The target is a bacterial protein containing a flavin reductase-like domain. Its site combines strands, short helices and loops, presenting a mixture of aromatic, polar and charged side chains to a 68-residue minibinder.

Target sequence: MRNELPPENAYRILESGPIVLVSTRGADGRANLMTMGFHMMMQHEPPLVGAIIGPWDYSHQALSETGECVLAVPTVDLAETVVDIGNCSGDALDKFGHFGLTPVPAQTVDAPLVRQCWANLECRVVDDGWARRYNLWVLEVQRIWIDTARKETRLIHHQGDGRFSVDGDTLDLGERMTKWRHLMG

Starting binder sequence: SSPKYEAGILYVESKEDLEEVLDKAAERLRKVEPVDEDLEEYIEELKEKYRERFEEAGGRLALPGGNN

Predicted structure:
Amino acid sequence: MRNELPPENAYRILESGPIVLVSTRGADGRANLMTMGFHMMMQHEPPLVGAIIGPWDYSHQALSETGECVLAVPTVDLAETVVDIGNCSGDALDKFGHFGLTPVPAQTVDAPLVRQCWANLECRVVDDGWARRYNLWVLEVQRIWIDTARKETRLIHHQGDGRFSVDGDTLDLGERMTKWRHLMG
Amino acid sequence: SSPKYEAGILYVESKEDLEEVLDKAAERLRKVEPVDEDLEEYIEELKEKYRERFEEAGGRLALPGGNN
Repeated sequence: MRNELPPENAYRILESGPIVLVSTRGADGRANLMTMGFHMMMQHEPPLVGAIIGPWDYSHQALSETGECVLAVPTVDLAETVVDIGNCSGDALDKFGHFGLTPVPAQTVDAPLVRQCWANLECRVVDDGWARRYNLWVLEVQRIWIDTARKETRLIHHQGDGRFSVDGDTLDLGERMTKWRHLMG
Repeated sequence: SSPKYEAGILYVESKEDLEEVLDKAAERLRKVEPVDEDLEEYIEELKEKYRERFEEAGGRLALPGGNN
């Protein structure tokens, strides 16, 4: 079962720096997945995400053609699949079929959601003016879907050289964050 | 040897692998942009930029991104 979150809540998912999958569908109708760690929240509302995607990546072609993608957020139970997705190219392989992942139609973009991921963020490119210089694509989050029935919710964060940290305990320091009450709210 | 991909990072540890990565990037760019003098100038600038960074880093390079 998936629940929708307001798009401006993207930072609650992405600011921690988890590994994500970038889902695309090219002009030829082929879906693909790419593992990506280089993203950053740029703005809460409208919700903007910077993503680093170079022309050496197969997904760069689909993103250039359509201006659309889904950022799918896996939990630790998919960690090995996430690594394996990053080790192969979509121009040689149907990654959804190969890895047993289920594409689900998105609401605002043609790129599919990934059913096995805890969160799926539908995105459109709103600025590619730094794509040549910095491989930077500015994405605006259109819709956010969360799998609220999922028991495993711990995300993974790449530390380099194939090592990942897994989410640990949550600290609630809300009473100490007096200047930012409108963001907690 | 070949370029090594690791969780959204492309590792290049030889000149041969660098040229392979740069040639693939050029090929992909030509598929999605009009093939004209502006694109070819960008491709040449891209290749020169990363060749220079490869040499400055002592014969290795890590590129942000996913896979081939």

At the outset, the binder's first helix lies against target Pro55 and Trp56, its second helix meets Arg132 and Arg133, its N-terminal region touches His158 and Asp161, and its C-terminal tail runs past Asp57. Every structure here, and every gain, loss or lack of change, is a computational estimate rather than a measurement. Each trial alters the best design so far, the current lead, and substitutions always refer to the binder.

Problem: Are K49G and G65Q together predicted to weaken or strengthen the binder's grip?

Solution: Weaken it. In the starting design, binder Lys49 hydrogen-bonds to the backbone of target Arg133, while Gly65 skims Met34, Ile52, Trp56 and Asp57. The variant has no reliable modelled position. Glycine cannot supply the lysine's bond, and glutamine may crowd the tail, but either could be responsible.

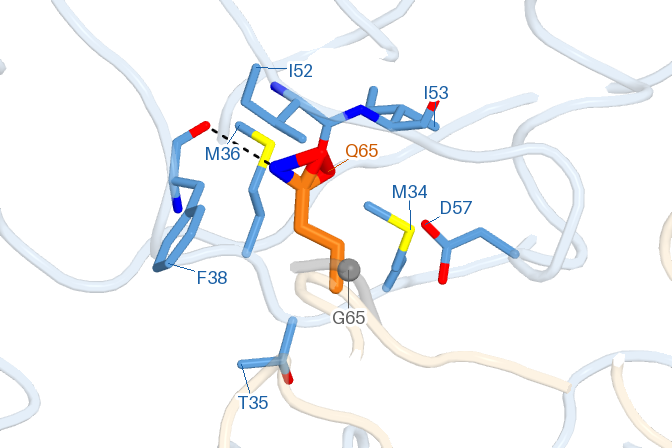
G65Q near target Met34, Ile52 and Asp57, with the old side chain gray, the new one orange and target residues blue. The close-ups each come from a single predicted structure, whose polar contacts are dashed; some don't hold up in repeat predictions, and the text doesn't count them.

Problem: Would L39D with G65N tighten or loosen the modelled grip?

Solution: Loosen it. Binder Leu39 only grazes target Arg132, and the variant cannot be placed with confidence, so no new salt bridge can be claimed. Both trials replacing Gly65 fare poorly, hinting that its smallness or flexibility matters, though neither isolates it.

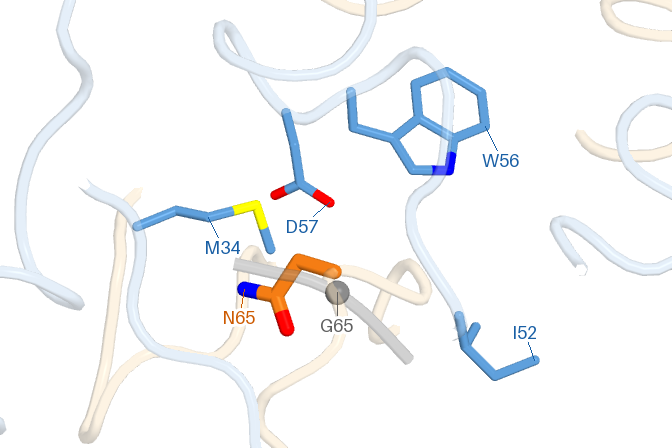
G65N with target Met34, Ile52, Trp56 and Asp57.

Problem: Is the Y5W, L29R variant predicted to bind more tightly than the current lead?

Solution: No, far less tightly. Binder Tyr5 brushes target Gly86 and Asn87, and Leu29 rests on Pro55. No dependable pose emerges afterward. A charged arginine may suit the nonpolar proline ring poorly, or the larger tryptophan may not fit.

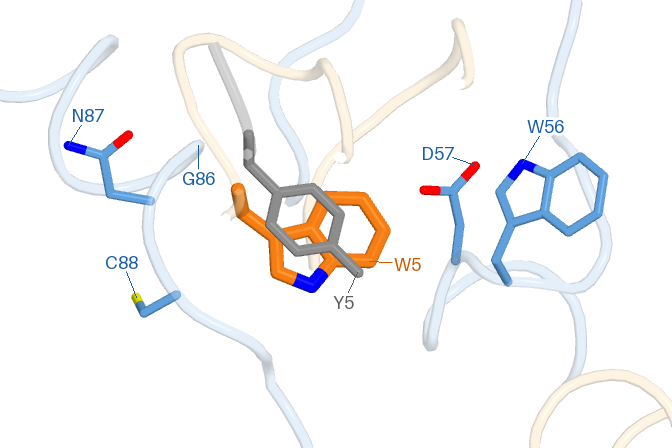
Y5W near target Gly86, Asn87 and Cys88.

Problem: What is the expected binding outcome of N67D?

Solution: Probably improved binding. Binder Asn67 offers just a backbone hydrogen bond to target Asp57. Aspartate keeps it, packs against Met34 and Tyr58, and hydrogen-bonds to Asn32, Ser59 and the backbone of Tyr58 and Ser59. A carboxylate is a strong hydrogen-bond acceptor, and this cluster of donors apparently outweighs the nearby negative charge of Asp57. The variant becomes the current lead.

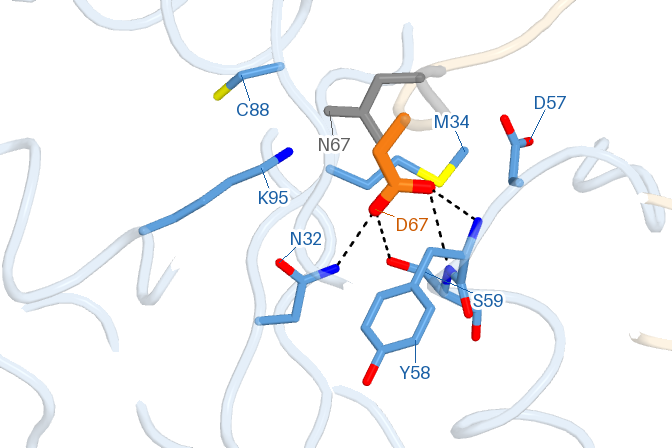
N67D among target Asn32, Met34, Asp57, Tyr58, Ser59 and Lys95.

Problem: Do Y42W and Y50G weaken or strengthen the computed grip?

Solution: They weaken it. Tryptophan at binder position 42 still lies against target Arg132 but loses the tyrosine's hydrogen bond to its backbone. Glycine at 50 gives up packing on Trp56. The salt bridge from binder Glu33 to Arg132 also goes, so several losses may contribute.

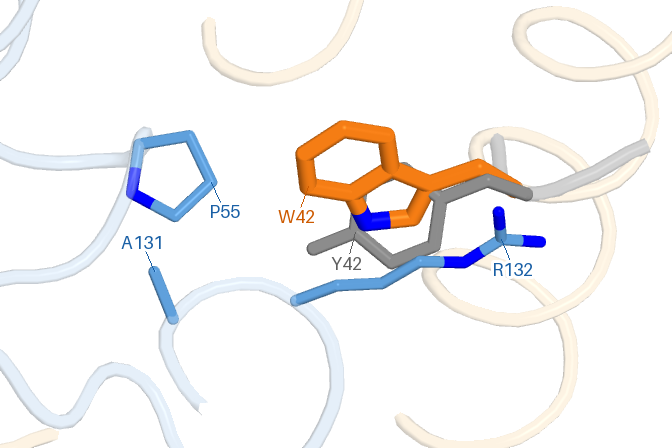
Y42W beside target Pro55, Ala131 and Arg132.

Problem: Would E33M with L46F be expected to tighten or loosen the grip?

Solution: Loosen it greatly. Binder Glu33 pairs with target Arg132, while Leu46 hardly reaches Pro55. Methionine cannot form that salt bridge, and phenylalanine adds bulk, but the variant's placement is too uncertain to reveal the cause.

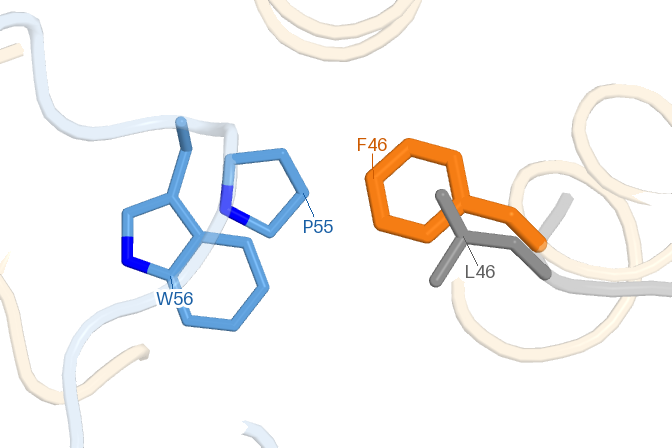
L46F near target Pro55 and Trp56.

Problem: Does the Y50M variant bind more tightly than the current lead in the prediction?

Solution: No, less tightly. Methionine packs against target Trp56, as tyrosine does. Elsewhere, binder Val21 loses Trp56, and the backbones of Ala7 and Asp67 lose bonds to target His158 and Asp57. A small shift in seating may be involved, since the local contact does not explain the result.

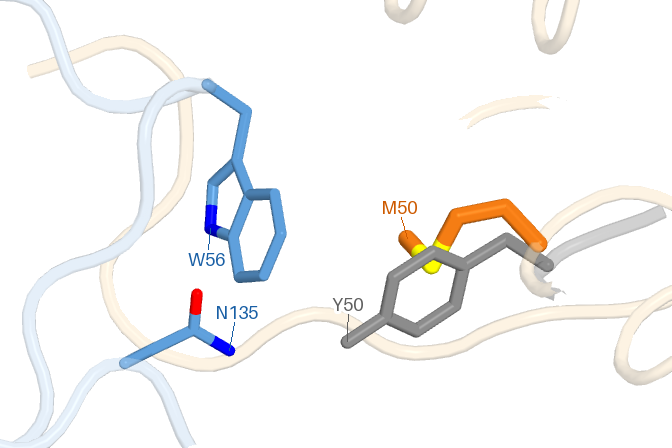
Y50M with target Trp56 and Asn135.

Problem: What binding outcome is expected from V21A with D67S?

Solution: Probably diminished binding. Alanine at binder position 21 scarcely reaches target Trp56, which valine packs against. Serine at 67 trades the aspartate's hydrogen-bond network for contact with Gly86, and binder Pro64 leaves target Phe38 and Ile52. Both smaller residues surrender contacts, so neither can be singled out.

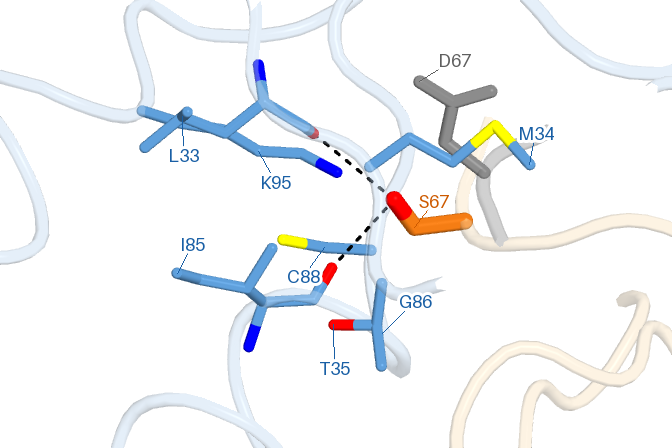
D67S near target Met34, Gly86 and Lys95.

Problem: Is D67L predicted to weaken or strengthen the grip?

Solution: Weaken it. The binder shifts, and its Leu67 settles against target Ile19, Thr35, His158 and Phe164. Leucine resembles aspartate in shape, but its side chain cannot accept hydrogen bonds. The new packing apparently fails to repay the loss of the network around target Asn32 and Ser59.

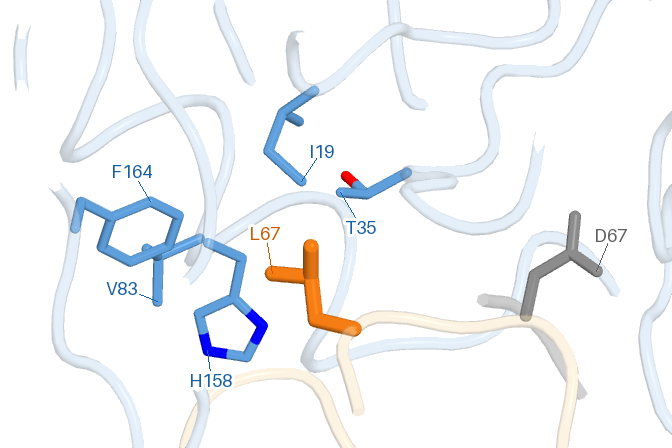
D67L near target Ile19, Thr35, His158 and Phe164, with the old binder laid onto the new pose.

Problem: Would E6T with N68Y tighten or loosen the predicted grip?

Solution: Tighten it. Binder Asn68 bonds through its backbone to target Ser89. Tyrosine retains that bond, adds another to Asp57 and packs against Trp56. Position 6 touches the target only lightly before and after, though threonine removes a negative charge near target Asp161, to which binder Tyr11 now hydrogen-bonds. Either substitution could help, and both enter the current lead.

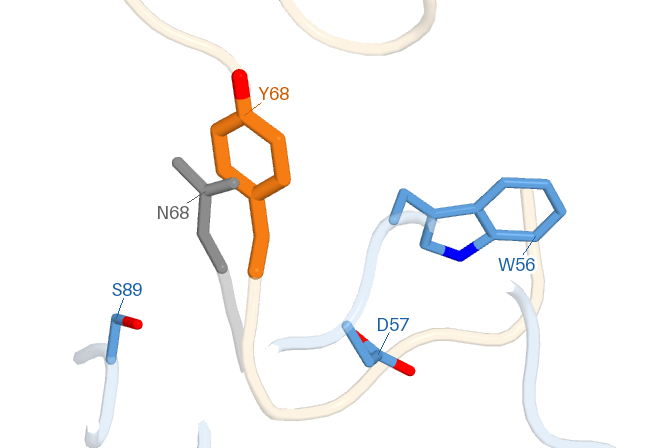
N68Y with target Trp56, Asp57 and Ser89.

Problem: Is the D67N, Y68N variant expected to bind more tightly than the current lead?

Solution: No, less tightly. In the lead, binder Asp67 now also forms a salt bridge with target Lys95. Neutral asparagine loses this and the surrounding network. Asn68 finds hydrogen bonds to target Leu33, Gly90 and Lys95 but gives up Trp56, and the rearranged tail seems a poor exchange.

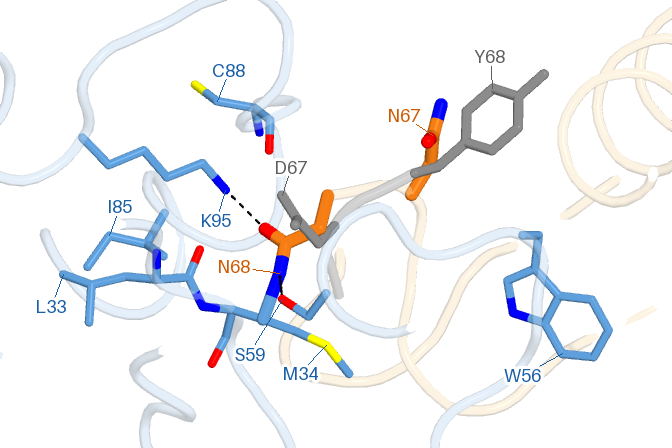
D67N and Y68N near target Leu33, Trp56, Ser59 and Lys95.

Problem: What is the expected binding outcome of K49R with Y50V?

Solution: Probably unchanged binding. Arginine at binder position 49 bonds to the backbone of target Arg132 instead of Arg133, whose positive charge lies close by. Valine at 50 has no lasting target contact. Tyr50's packing on Trp56 thus appears dispensable here, unless the arginine compensates. The lead stands.

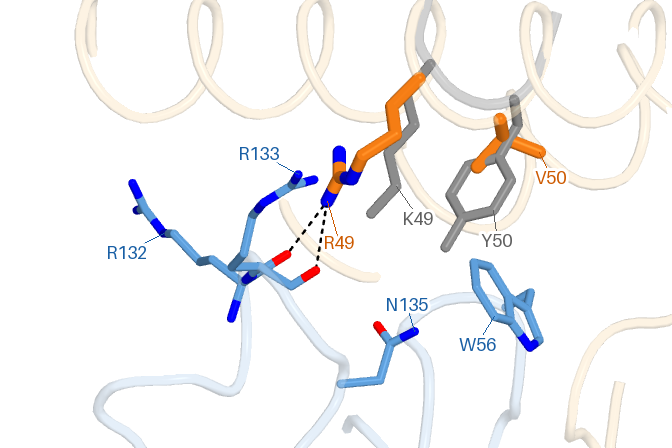
K49R and Y50V with target Trp56, Arg132, Arg133 and Asn135.

Problem: Do E33D and K49R weaken or strengthen the modelled grip?

Solution: Neither, it is essentially unchanged. The shorter binder Asp33 loses the salt bridge to target Arg132, as does Asp38, but Asp36 forms one. Binder Arg49 bonds to the backbones of both target arginines, despite the like charge of Arg133. This patch seems able to exchange partners, and the lead stays.

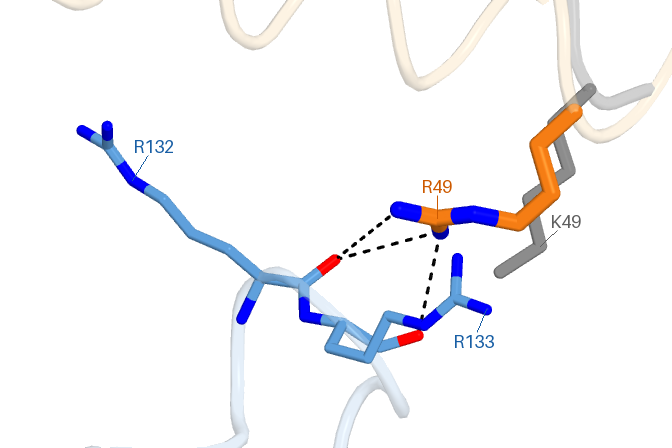
K49R beside target Arg132 and Arg133.

Problem: Would G8D with Y68M tighten or loosen the computed grip?

Solution: Tighten it greatly. Binder Gly8 offers only a backbone bond to target Thr35. Aspartate packs against Ile19, Thr35 and Met36 and hydrogen-bonds to His158 and the Gly37 backbone. Neighbouring binder Ala7 moves from target His158 and Phe164 to Thr35 and Val83. Met68 preserves the tyrosine's contacts with Trp56, Asp57 and Ser89. The new contacts point toward Asp8, but the substitutions are not tested separately. Both join the current lead.

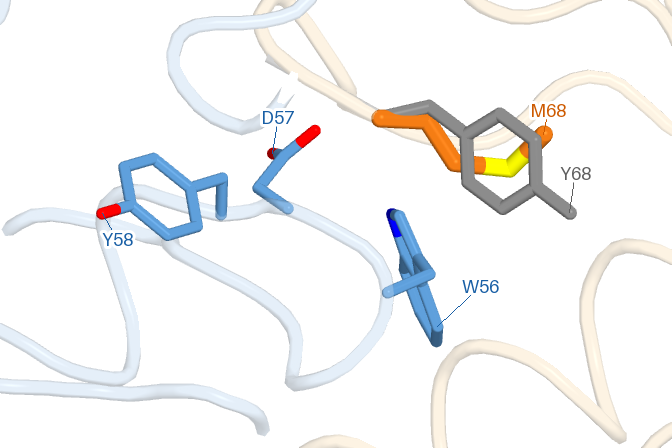
Y68M with target Trp56, Asp57 and Tyr58.

Problem: Is the T6E, D67N variant predicted to bind more tightly than the current lead?

Solution: No, far less tightly. Binder Thr6 packs against target Asp161. Glutamate adds hydrogen bonds to the backbone there but brings like charges together. Asn67 loses the bonds to target Asn32 and Ser59 and the Lys95 salt bridge, while binder Met68 slips off Trp56. Both changes of charge plausibly hurt.

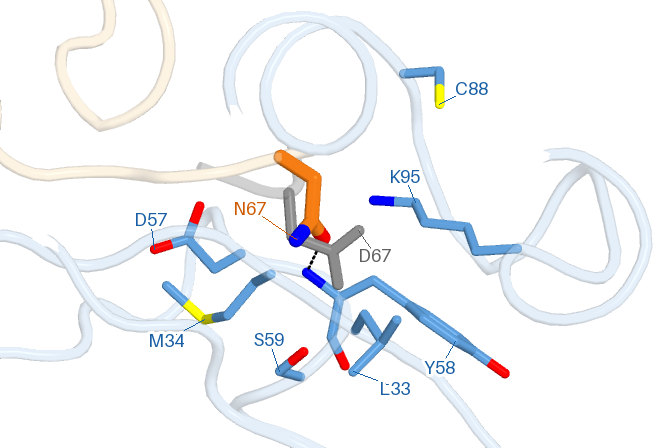
D67N among target Met34, Asp57, Tyr58, Ser59 and Lys95.

Problem: What binding outcome is expected from V21Y?

Solution: Probably diminished binding. Binder Val21 packs against target Trp56, yet the larger tyrosine makes only glancing contact. Binder Thr6, Ala7 and Arg28 also each lose a contact, suggesting that the ring disturbs the fit.

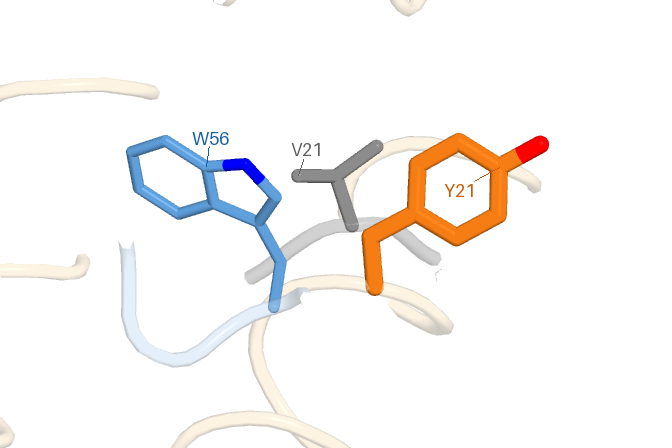
V21Y beside target Trp56.

Problem: Is D67E predicted to weaken or strengthen the grip?

Solution: Weaken it greatly. Binder Glu67 keeps the bonds to target Asn32 and Ser59 and the Lys95 salt bridge, although those to Ser89 and Gly90 disappear. The contacts hardly explain so large a decline. The extra methylene may strain the tail, which would mean that length matters as well as charge.

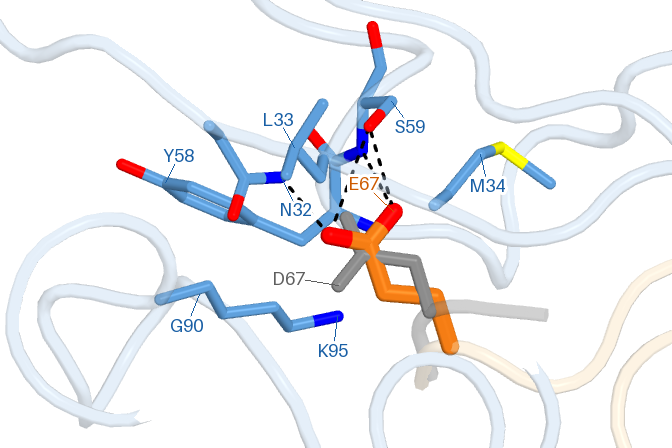
D67E among target Asn32, Tyr58, Ser59, Gly90 and Lys95.

Problem: Would T6S with L46E be expected to tighten or loosen the grip?

Solution: Loosen it. Binder Ser6 keeps contact with target Asp161 and adds a bond to the Gly162 backbone. Position 46 goes from grazing Pro55 to grazing Arg132, without a salt bridge. Binder Lys49 and Asp67 lose bonds to target Arg133 and Ser89. Replacing a hydrophobic leucine with a charge may unsettle the second helix, though serine could also contribute.

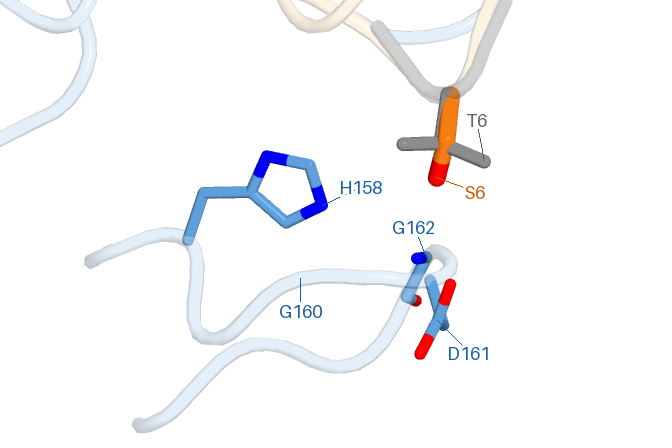
T6S near target His158, Gly160, Asp161 and Gly162.

The best design overall comes from the G8D, Y68M trial and differs from the start by E6T, G8D, N67D and N68M. It is predicted to bind far better than the starting design, with a confidently modelled interface.

Final binder sequence: SSPKYTADILYVESKEDLEEVLDKAAERLRKVEPVDEDLEEYIEELKEKYRERFEEAGGRLALPGGDM

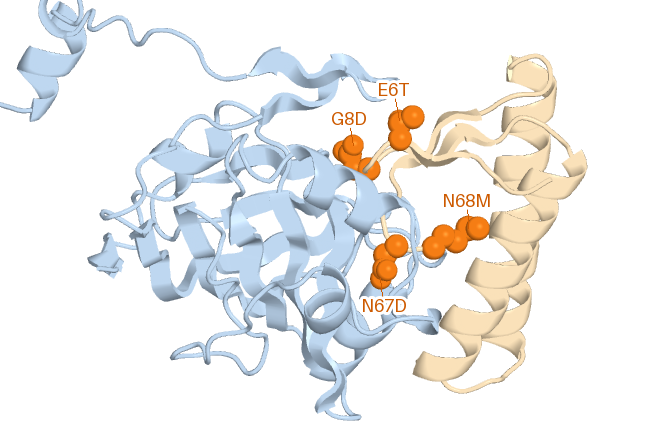
The whole final complex, with the target pale blue, the binder pale orange and side chains that differ from the start shown as orange spheres.

The predictions most clearly favor aspartate at binder position 67, a short carboxylate meeting target Asn32, Ser59 and Lys95. Leucine and glutamate each do worse alone, as do the pairs containing serine or asparagine. With evidence only from paired substitutions, they also favor aspartate at 8, reaching target His158 and Gly37, and uncharged threonine at 6 beside Asp161.

Around target Pro55 and Trp56, the favored design supplies hydrophobic packing: compact Val21, Ala25, Leu29 and Leu63, and a sizeable residue such as methionine or tyrosine at 68. Binder Tyr50 adds to this packing, though it is not always needed. Target Arg132 and Arg133 are met by acidic side chains and hydrogen-bond donors, with some freedom in their arrangement.

The predictions argue against tyrosine at 21, methionine at 50 and any tested departure from Asp67. More tentatively, they discourage glutamate at 6 and the replacement of Gly65, Leu29 or Leu46.